The target is an (S)-ureidoglycine aminohydrolase cupin domain-containing protein from Betaproteobacteria, or possibly one domain of it. The site spreads over several strands, their neighbouring loops and a short stretch of helix, mixing charged side chains with aromatic and aliphatic ones.

Target sequence: MSASAPAASAPFLSDFRADPAPVHDNPRPDRLVQGNPDRTTWTHYSAPQGDFDCGFWACEPGAWRIAFPAGKEEFFHVISGRLRITSHAGEAREFGPGDACVIPAGFEGVFEVIEPVRKHFVVIDRNAG

The binder is a 125-residue nanobody that starts as: DVQLVESGGGLVQPGGSLRLSCAASGFTISRYETGWFRQAPGKEREFIGAIGGSGGSTYYAISERGRFTISRDNSKNTLYLQMNSLRPEDTAVYYCAAEGPRRSRYNEDPKYDYWGQGTLVTVSS

Folding the sequences together gives this model.
């Protein structure tokens, strides 16, 4: 009779006090609307299943098209700066320090950074993996 | 396995119209952004436009002049490109492409990981 593998260690908190290595990128060129803004992501937690990420994000001014697939949603809270999200239908909302937003599954529009943005984010993807 | 197969290319006179199809298998086309690219001989591959996954919004390259329309038929799992008022400079191999199920990083746009073989469109008298 073989023993099963031991259970993984009990989970613990992931606070945002760590200093994870940042990842730098830019929007995909075919999505660019204005500029080519530098984006920086500090991922503080990624679920092992790949369906939940959260962390800290910074972005220089610019704008690009976003398209959230089915099952993907994002919560964010703006720490500093100013951004605007415009739906494909043309309805827009601005967010500044202290504001929060949910980008729901299926949302399609333009994400614009007006003043250099810093925000916390949480993303789920129910269709990941 | 994910596959994309273009069809509908051929020879067409200037001013004519052509409808390209891209039959998808191995994934549900309405879950992922899919789009059209083209490549003329000796030139870089050029983005034409795309249709979003669940939202279904269409987007076209800034240089596009309204002659092309992207649509899809979810019941047939097929993407279309309607091309009107064709000109000799539209001569190219046309490719459909799809963002795959591969997870992208937060805020990183998914890559177009899947490509069809291409279909040749020749616009000439």
């Amino acid at each position: 009779m073989s023993a099963s593998a031991p259970a993984a260690s009990a989970p613990f908190l992931s606070d945002f006090r760590a200093d994870p290595a940042p990842v730098h990128d830019n929007p995909r060129p075919d999505r660019l609307v204005q500029g080519n803004p530098d984006r920086t992501t500090w991922t503080h937690y990624s679920a092992p299943q790949g369906d939940f990420d959260c962390g800290f994000w910074a972005c220089e001014p610019g704008a690009w098209r976003i398209a959230f697939p089915a099952g993907k949603e994002e919560f964010f809270h703006v720490i500093s700066g100013r951004l605007r999200i415009t739906s494909h239908a043309g309805e827009a909302r601005e967010f500044g320090p202290g504001d929060a937003c949910v980008i729901p599954a299926g949302f399609e529009g333009v994400f614009e950074v007006i003043e250099p943005v810093r925000k916390h984010f949480v993303v789920i993807d129910r269709n990941a993996g | 396995d994910v596959q994309l197969v273009e069809s509908g290319g051929g020879l067409v006179q200037p001013g004519g119209s052509l409808r390209l199809s891209c039959a998808a298998s191995g994934f549900t086309i309405s879950r992922y952004e899919t789009g059209w690219f083209r490549q003329a001989p000796g030139k870089e591959r050029e983005f034409i436009g795309a249709i979003g996954g669940s939202g279904g919004s269409t987007y076209y390259a800034i240089s596009e002049r309204g002659r092309f329309t992207i649509s899809r038929d979810n019941s047939k799992n097929t993407l279309y490109l309607q091309m009107n008022s064709l000109r000799p400079e539209d001569t190219a191999v046309y490719y459909c492409a799809a963002e795959g199920p591969r997870r992208s990083r937060y805020n990183e746009d998914p890559k177009y990981d899947y490509w069809g073989q291409g279909t040749l469109v020749t616009v000439s008298s």

Residues are numbered sequentially along each chain, without an antibody scheme. Every structure and every change in binding described here is computed, not measured.

What happens with Y106H, in the binder's CDR3? The tyrosine rests against target T41, W57, F121 and V123 and hydrogen bonds to E74 and K119. Predicted binding is essentially unchanged. Histidine keeps both hydrogen bonds and most of the packing, which probably makes it a fair substitute. The starting design stays.

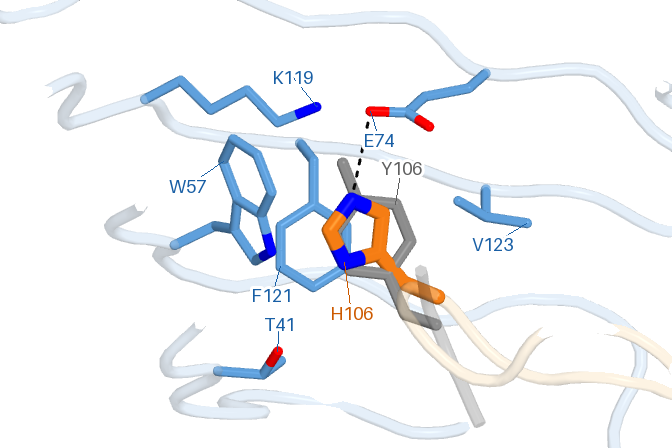
Y106H, with the old side chain in gray, the new one in orange, and target residues including W57, E74 and K119 in blue. Each close-up shows one of several predicted models, with close polar atoms joined by dashes; the text follows the consensus of the predictions, so the two can differ.

How does G52F fare in CDR2, where glycine only grazes target E108? Computed binding goes up. The new ring lies against target A67 and E108, plausibly filling space that glycine leaves empty, although binder E33 loses its salt bridge to target R65. The swap is kept.

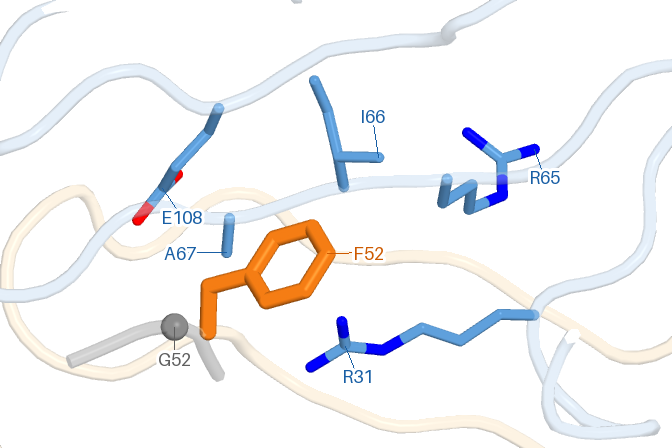
G52F beside target R31, R65, A67 and E108.

What about S104R, R105G, Y106H and K111P together? Binder S104 hardly reaches target D53, R105 pairs with target D25, Y106 sits against target W57, and K111 has no lasting contact. The result is a better predicted binder, and all four swaps carry forward. R104 forms a salt bridge with target D53 and hydrogen bonds to the backbone of target A47 and F52. The G105 backbone also bonds to D53, while H106 adds a hydrogen bond to W57. This polar network may outweigh the lost pairing, but the trial cannot credit any single swap.

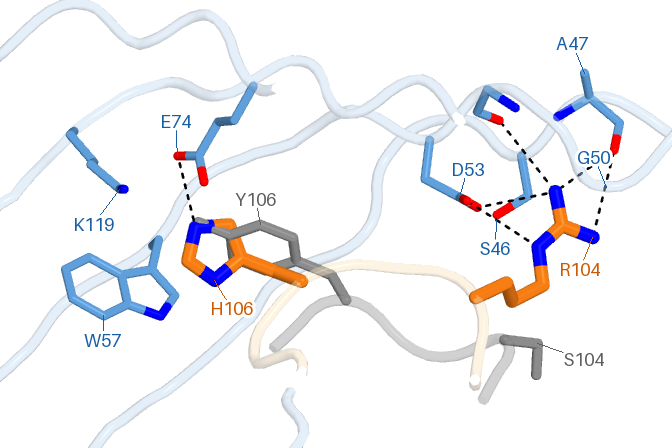
Y106H and S104R, with target residues including D53, W57, E74 and K119.

What do F52L, G56A, R102Q and E108R do as a group? Binder F52 and G56 both contact target E108, R102 pairs with target D125, and the binder's own E108 pairs with target K72. Predicted binding is reduced, so the group is dropped. Leucine still packs, but both salt bridges and the backbone hydrogen bond from position 56 disappear. Any of these losses could contribute.

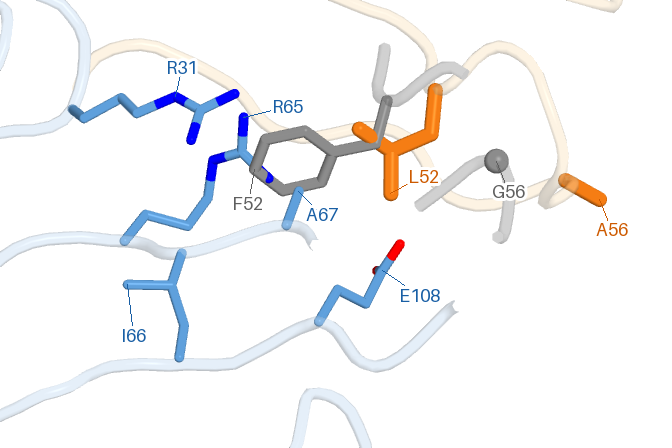
F52L and G56A near target R65, A67 and E108.

How does the design respond to T58N, E99M, R103H and N107T? Binder T58 and R103 only skim the target, whereas E99 pairs with target R28 and R31, and N107 hydrogen bonds to target D25, T41 and W57. Computed binding goes down sharply, and none is kept. No reliable pose emerges, so the new contacts are unknown. Removing an acid from beside two arginines is one possible cause.

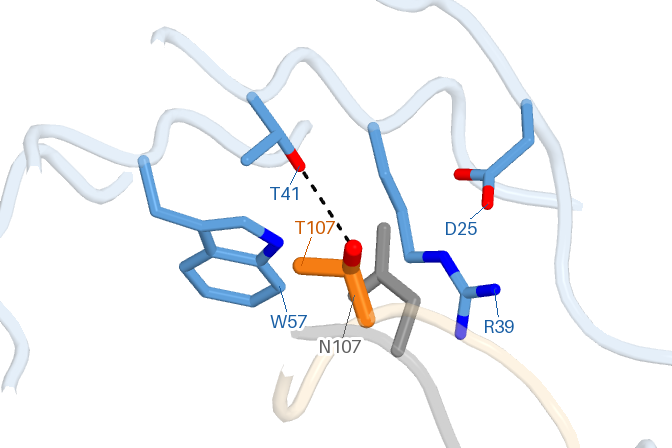
N107T with target D25, R39, T41 and W57.

What comes of S54V, where the serine lies loosely along target F68, P69, A70, G106 and E108? The swap is predicted to be advantageous and joins the best design so far. Valine settles against target P69 and G106, and binder R102 gains a hydrogen bond to the backbone of target N127. A small nonpolar side chain likely suits this proline and glycine surface better than a hydroxyl does.

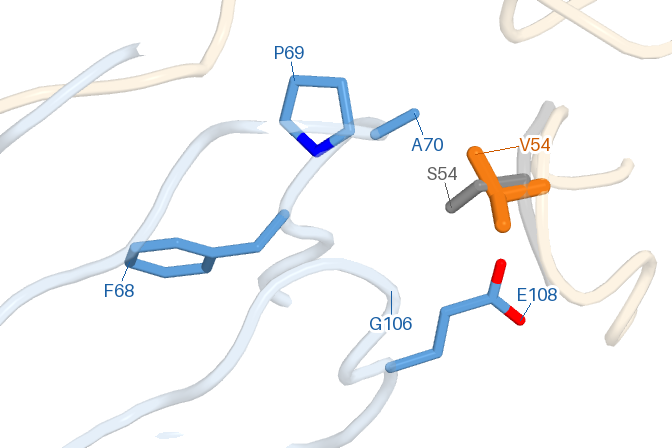
S54V alongside target P69, A70 and G106.

Where do F52H, R102Y, P111D and Y112K lead? Binder F52 now touches target R31, R65, A67 and E108, and R102 holds target D125 and nearby backbone. Y112 leans on and hydrogen bonds to target R28, which P111 merely brushes. This is a far poorer predicted binder, with no trustworthy pose, and it is discarded. Lysine near R28 may be repelled, and tyrosine cannot replace a salt bridge, but the four effects cannot be separated.

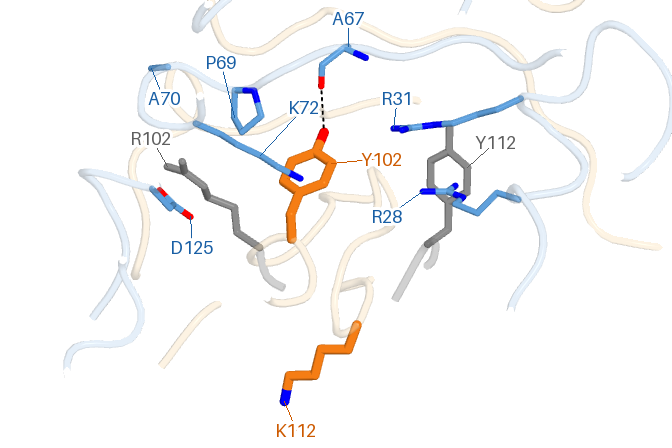
R102Y and Y112K, with target residues including R28, P69 and D125.

And what of Y112Q alone, replacing the ring that lies on target R28? It is predicted to be very damaging, so tyrosine stays. Glutamine scarcely reaches R28, and binder R102 loses its hold on target P69, A70 and N127. An aromatic face is a good partner for arginine, and this one may also steady the rest of CDR3.

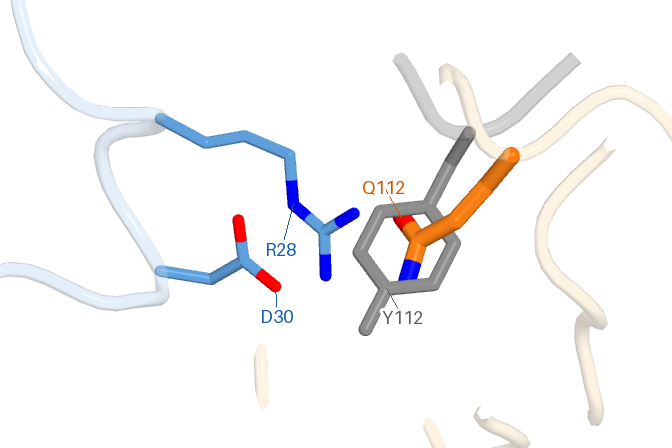
Y112Q next to target R28 and D30.

What if H106Y restores the original tyrosine, where histidine now hydrogen bonds to target W57, E74 and K119? Predicted binding is greatly reduced, and histidine remains. Tyrosine packs more widely but lacks the hydrogen bond to W57. Binder N107 loses its own bond to W57, and R104 its salt bridge to target D53. Since the two residues are interchangeable in the starting design, the preference seems to depend on context: the remodelled loop may need the smaller ring.

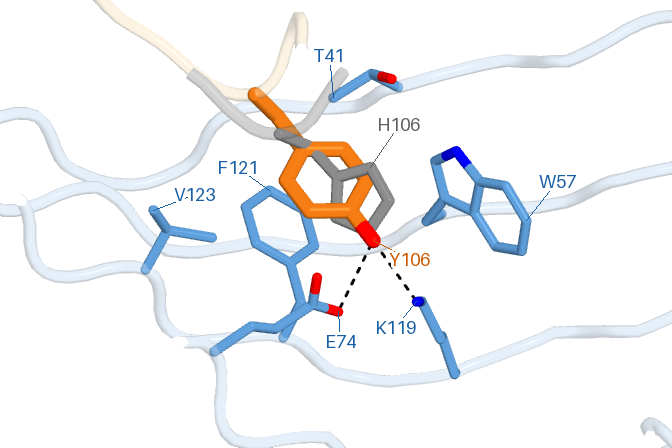
H106Y among target T41, W57, E74, K119, F121 and V123.

What is the combined effect of E33M, S57G, R102K and R104K? Binder E33 pairs with target R28 and R31, S57 hydrogen bonds to target E108, and the two arginines pair with target D125 and D53. Computed binding goes down steeply, and the set is left behind. Methionine only packs against R31, glycine loses the serine's bonds, and neither lysine finds a steady partner. Positive charge alone may not replace arginine's branched hydrogen bonding, though the other swaps could matter as much.

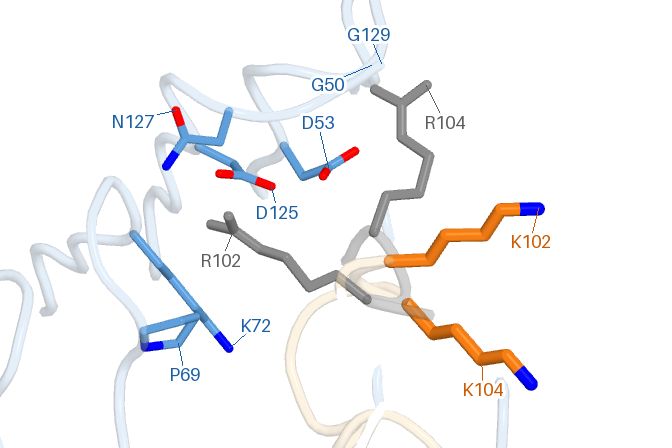
R104K and R102K, with target residues including D53, D125 and N127.

How does F52L behave by itself, given that the ring spans target R31, R65, A67 and E108? It gives a poorer predicted binder, so phenylalanine is retained. Leucine reaches A67 and E108 but neither arginine, and binder G55 and G56 lose their backbone bonds to target E108. The broader ring probably helps seat CDR2.

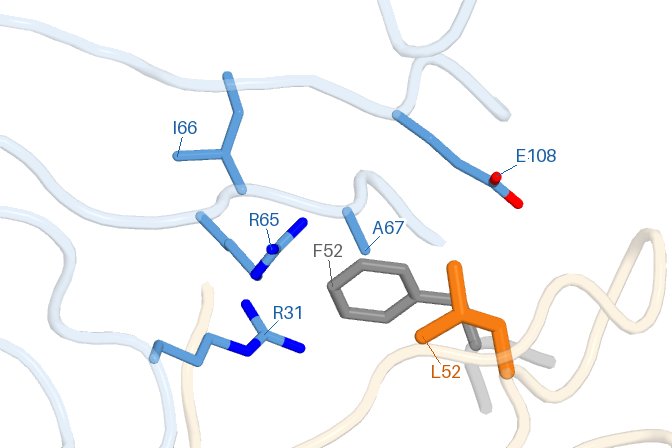
F52L with target R31, R65, A67 and E108.

What does G56L do at a glycine whose backbone hydrogen bonds to target E108? The swap is predicted to be strongly damaging and is not kept. Leucine touches target H88, but the backbone bond goes, and binder V54 slips off target P69. Alanine also loses this bond in the earlier group, suggesting that the turn needs glycine's small size or flexibility.

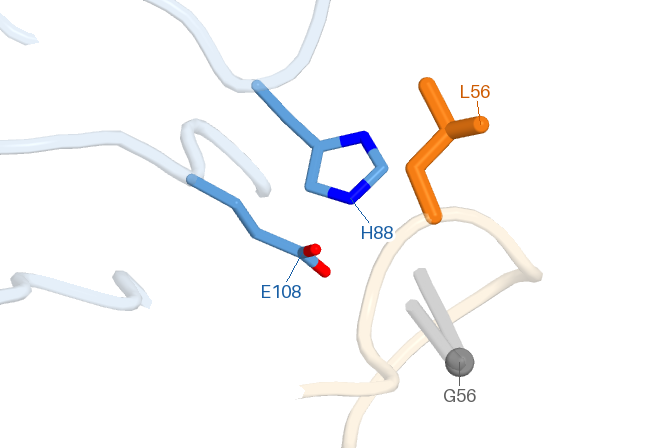
G56L near target H88 and E108, with the old binder laid onto the new pose.

How about Y59D, where tyrosine hydrogen bonds to target R28 and D30 and lies against R31 and R65? Predicted binding is much reduced, and the best design so far stands. Aspartate makes a salt bridge with R65 but gives up the other partners. Matching a charge apparently does not make up for the tyrosine's reach and surface.

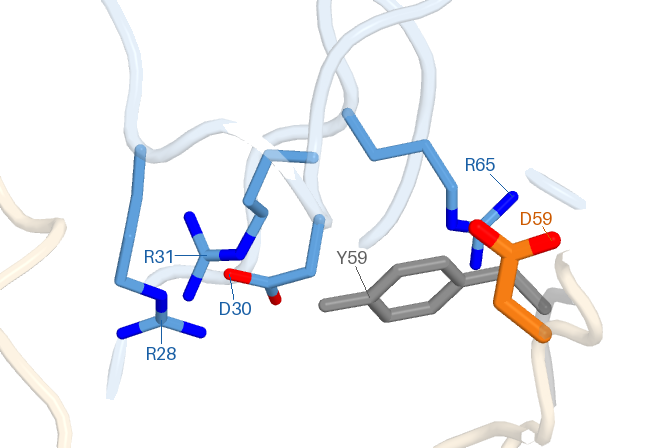
Y59D beside target R28, D30, R31 and R65.

What follows from P110Q, at a proline whose backbone hydrogen bonds to target R28? Computed binding goes up, and the swap is kept. Glutamine makes the same backbone bond, and the gains appear nearby: binder E108 now pairs with target R31, packs against I66 and bonds to the A67 backbone. Removing proline's constraint may let the loop place that glutamate better.

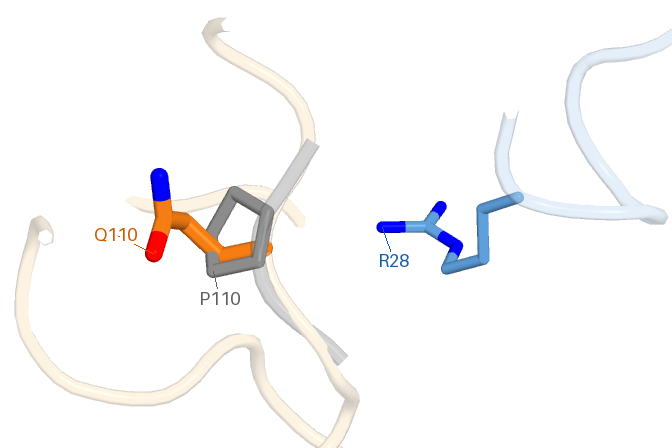
P110Q with target R28.

What happens when E108G removes that binder glutamate, which also touches target F68 and K72? Predicted binding is reduced, so the glutamate stays. Glycine keeps only a faint contact with K72, and binder F52 loses its contact with target R31. This supports the idea that the repositioned side chain contributes to the interface.

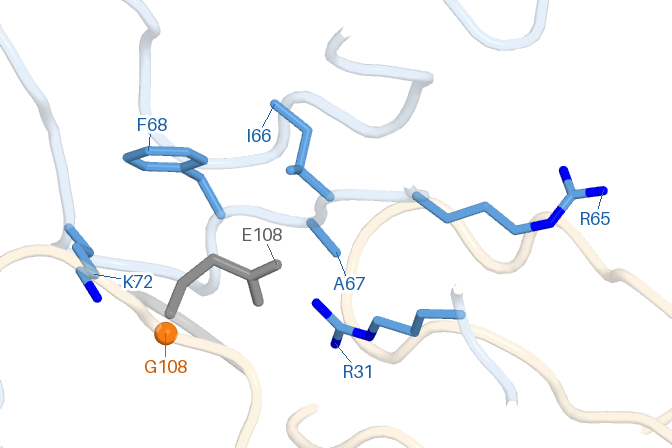
Binder E108G with target R31, I66, A67, F68 and K72.

The best design overall carries G52F, S54V, S104R, R105G, Y106H, P110Q and K111P. It is a far better predicted binder than the start, and its interface is modelled with confidence.

Its sequence is: DVQLVESGGGLVQPGGSLRLSCAASGFTISRYETGWFRQAPGKEREFIGAIFGVGGSTYYAISERGRFTISRDNSKNTLYLQMNSLRPEDTAVYYCAAEGPRRRGHNEDQPYDYWGQGTLVTVSS

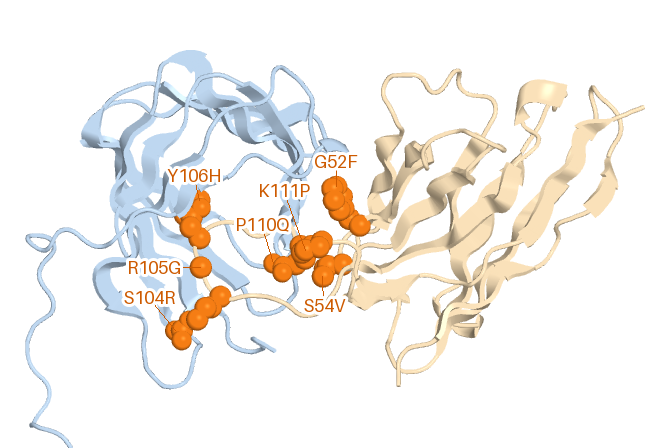
The whole final complex, with the target in pale blue, the binder in pale orange, and side chains that differ from the start as orange spheres.

The predictions favor a binder that meets target R28, R31 and R65 with both acids and rings: glutamates at binder positions 33, 99 and 108, phenylalanine at 52, and tyrosines at 59 and 112. In CDR2 they favor a small nonpolar residue at 54 and glycine at 56, with the backbone bonded to target E108. In CDR3 they favor glutamine over proline at 110 and, within the remodelled loop, histidine at 106 facing target W57, E74 and K119. Binder arginines at 102 and 104 reach target D125 and D53, though they, like the glutamates at 33 and 99, are only tested in groups.

The changes to avoid, by these predictions, are trading the rings at 52, 59 or 112 for nonaromatic side chains, adding bulk at 56 or at 106 in the remodelled loop, and stripping out the charged side chains that form the salt bridges.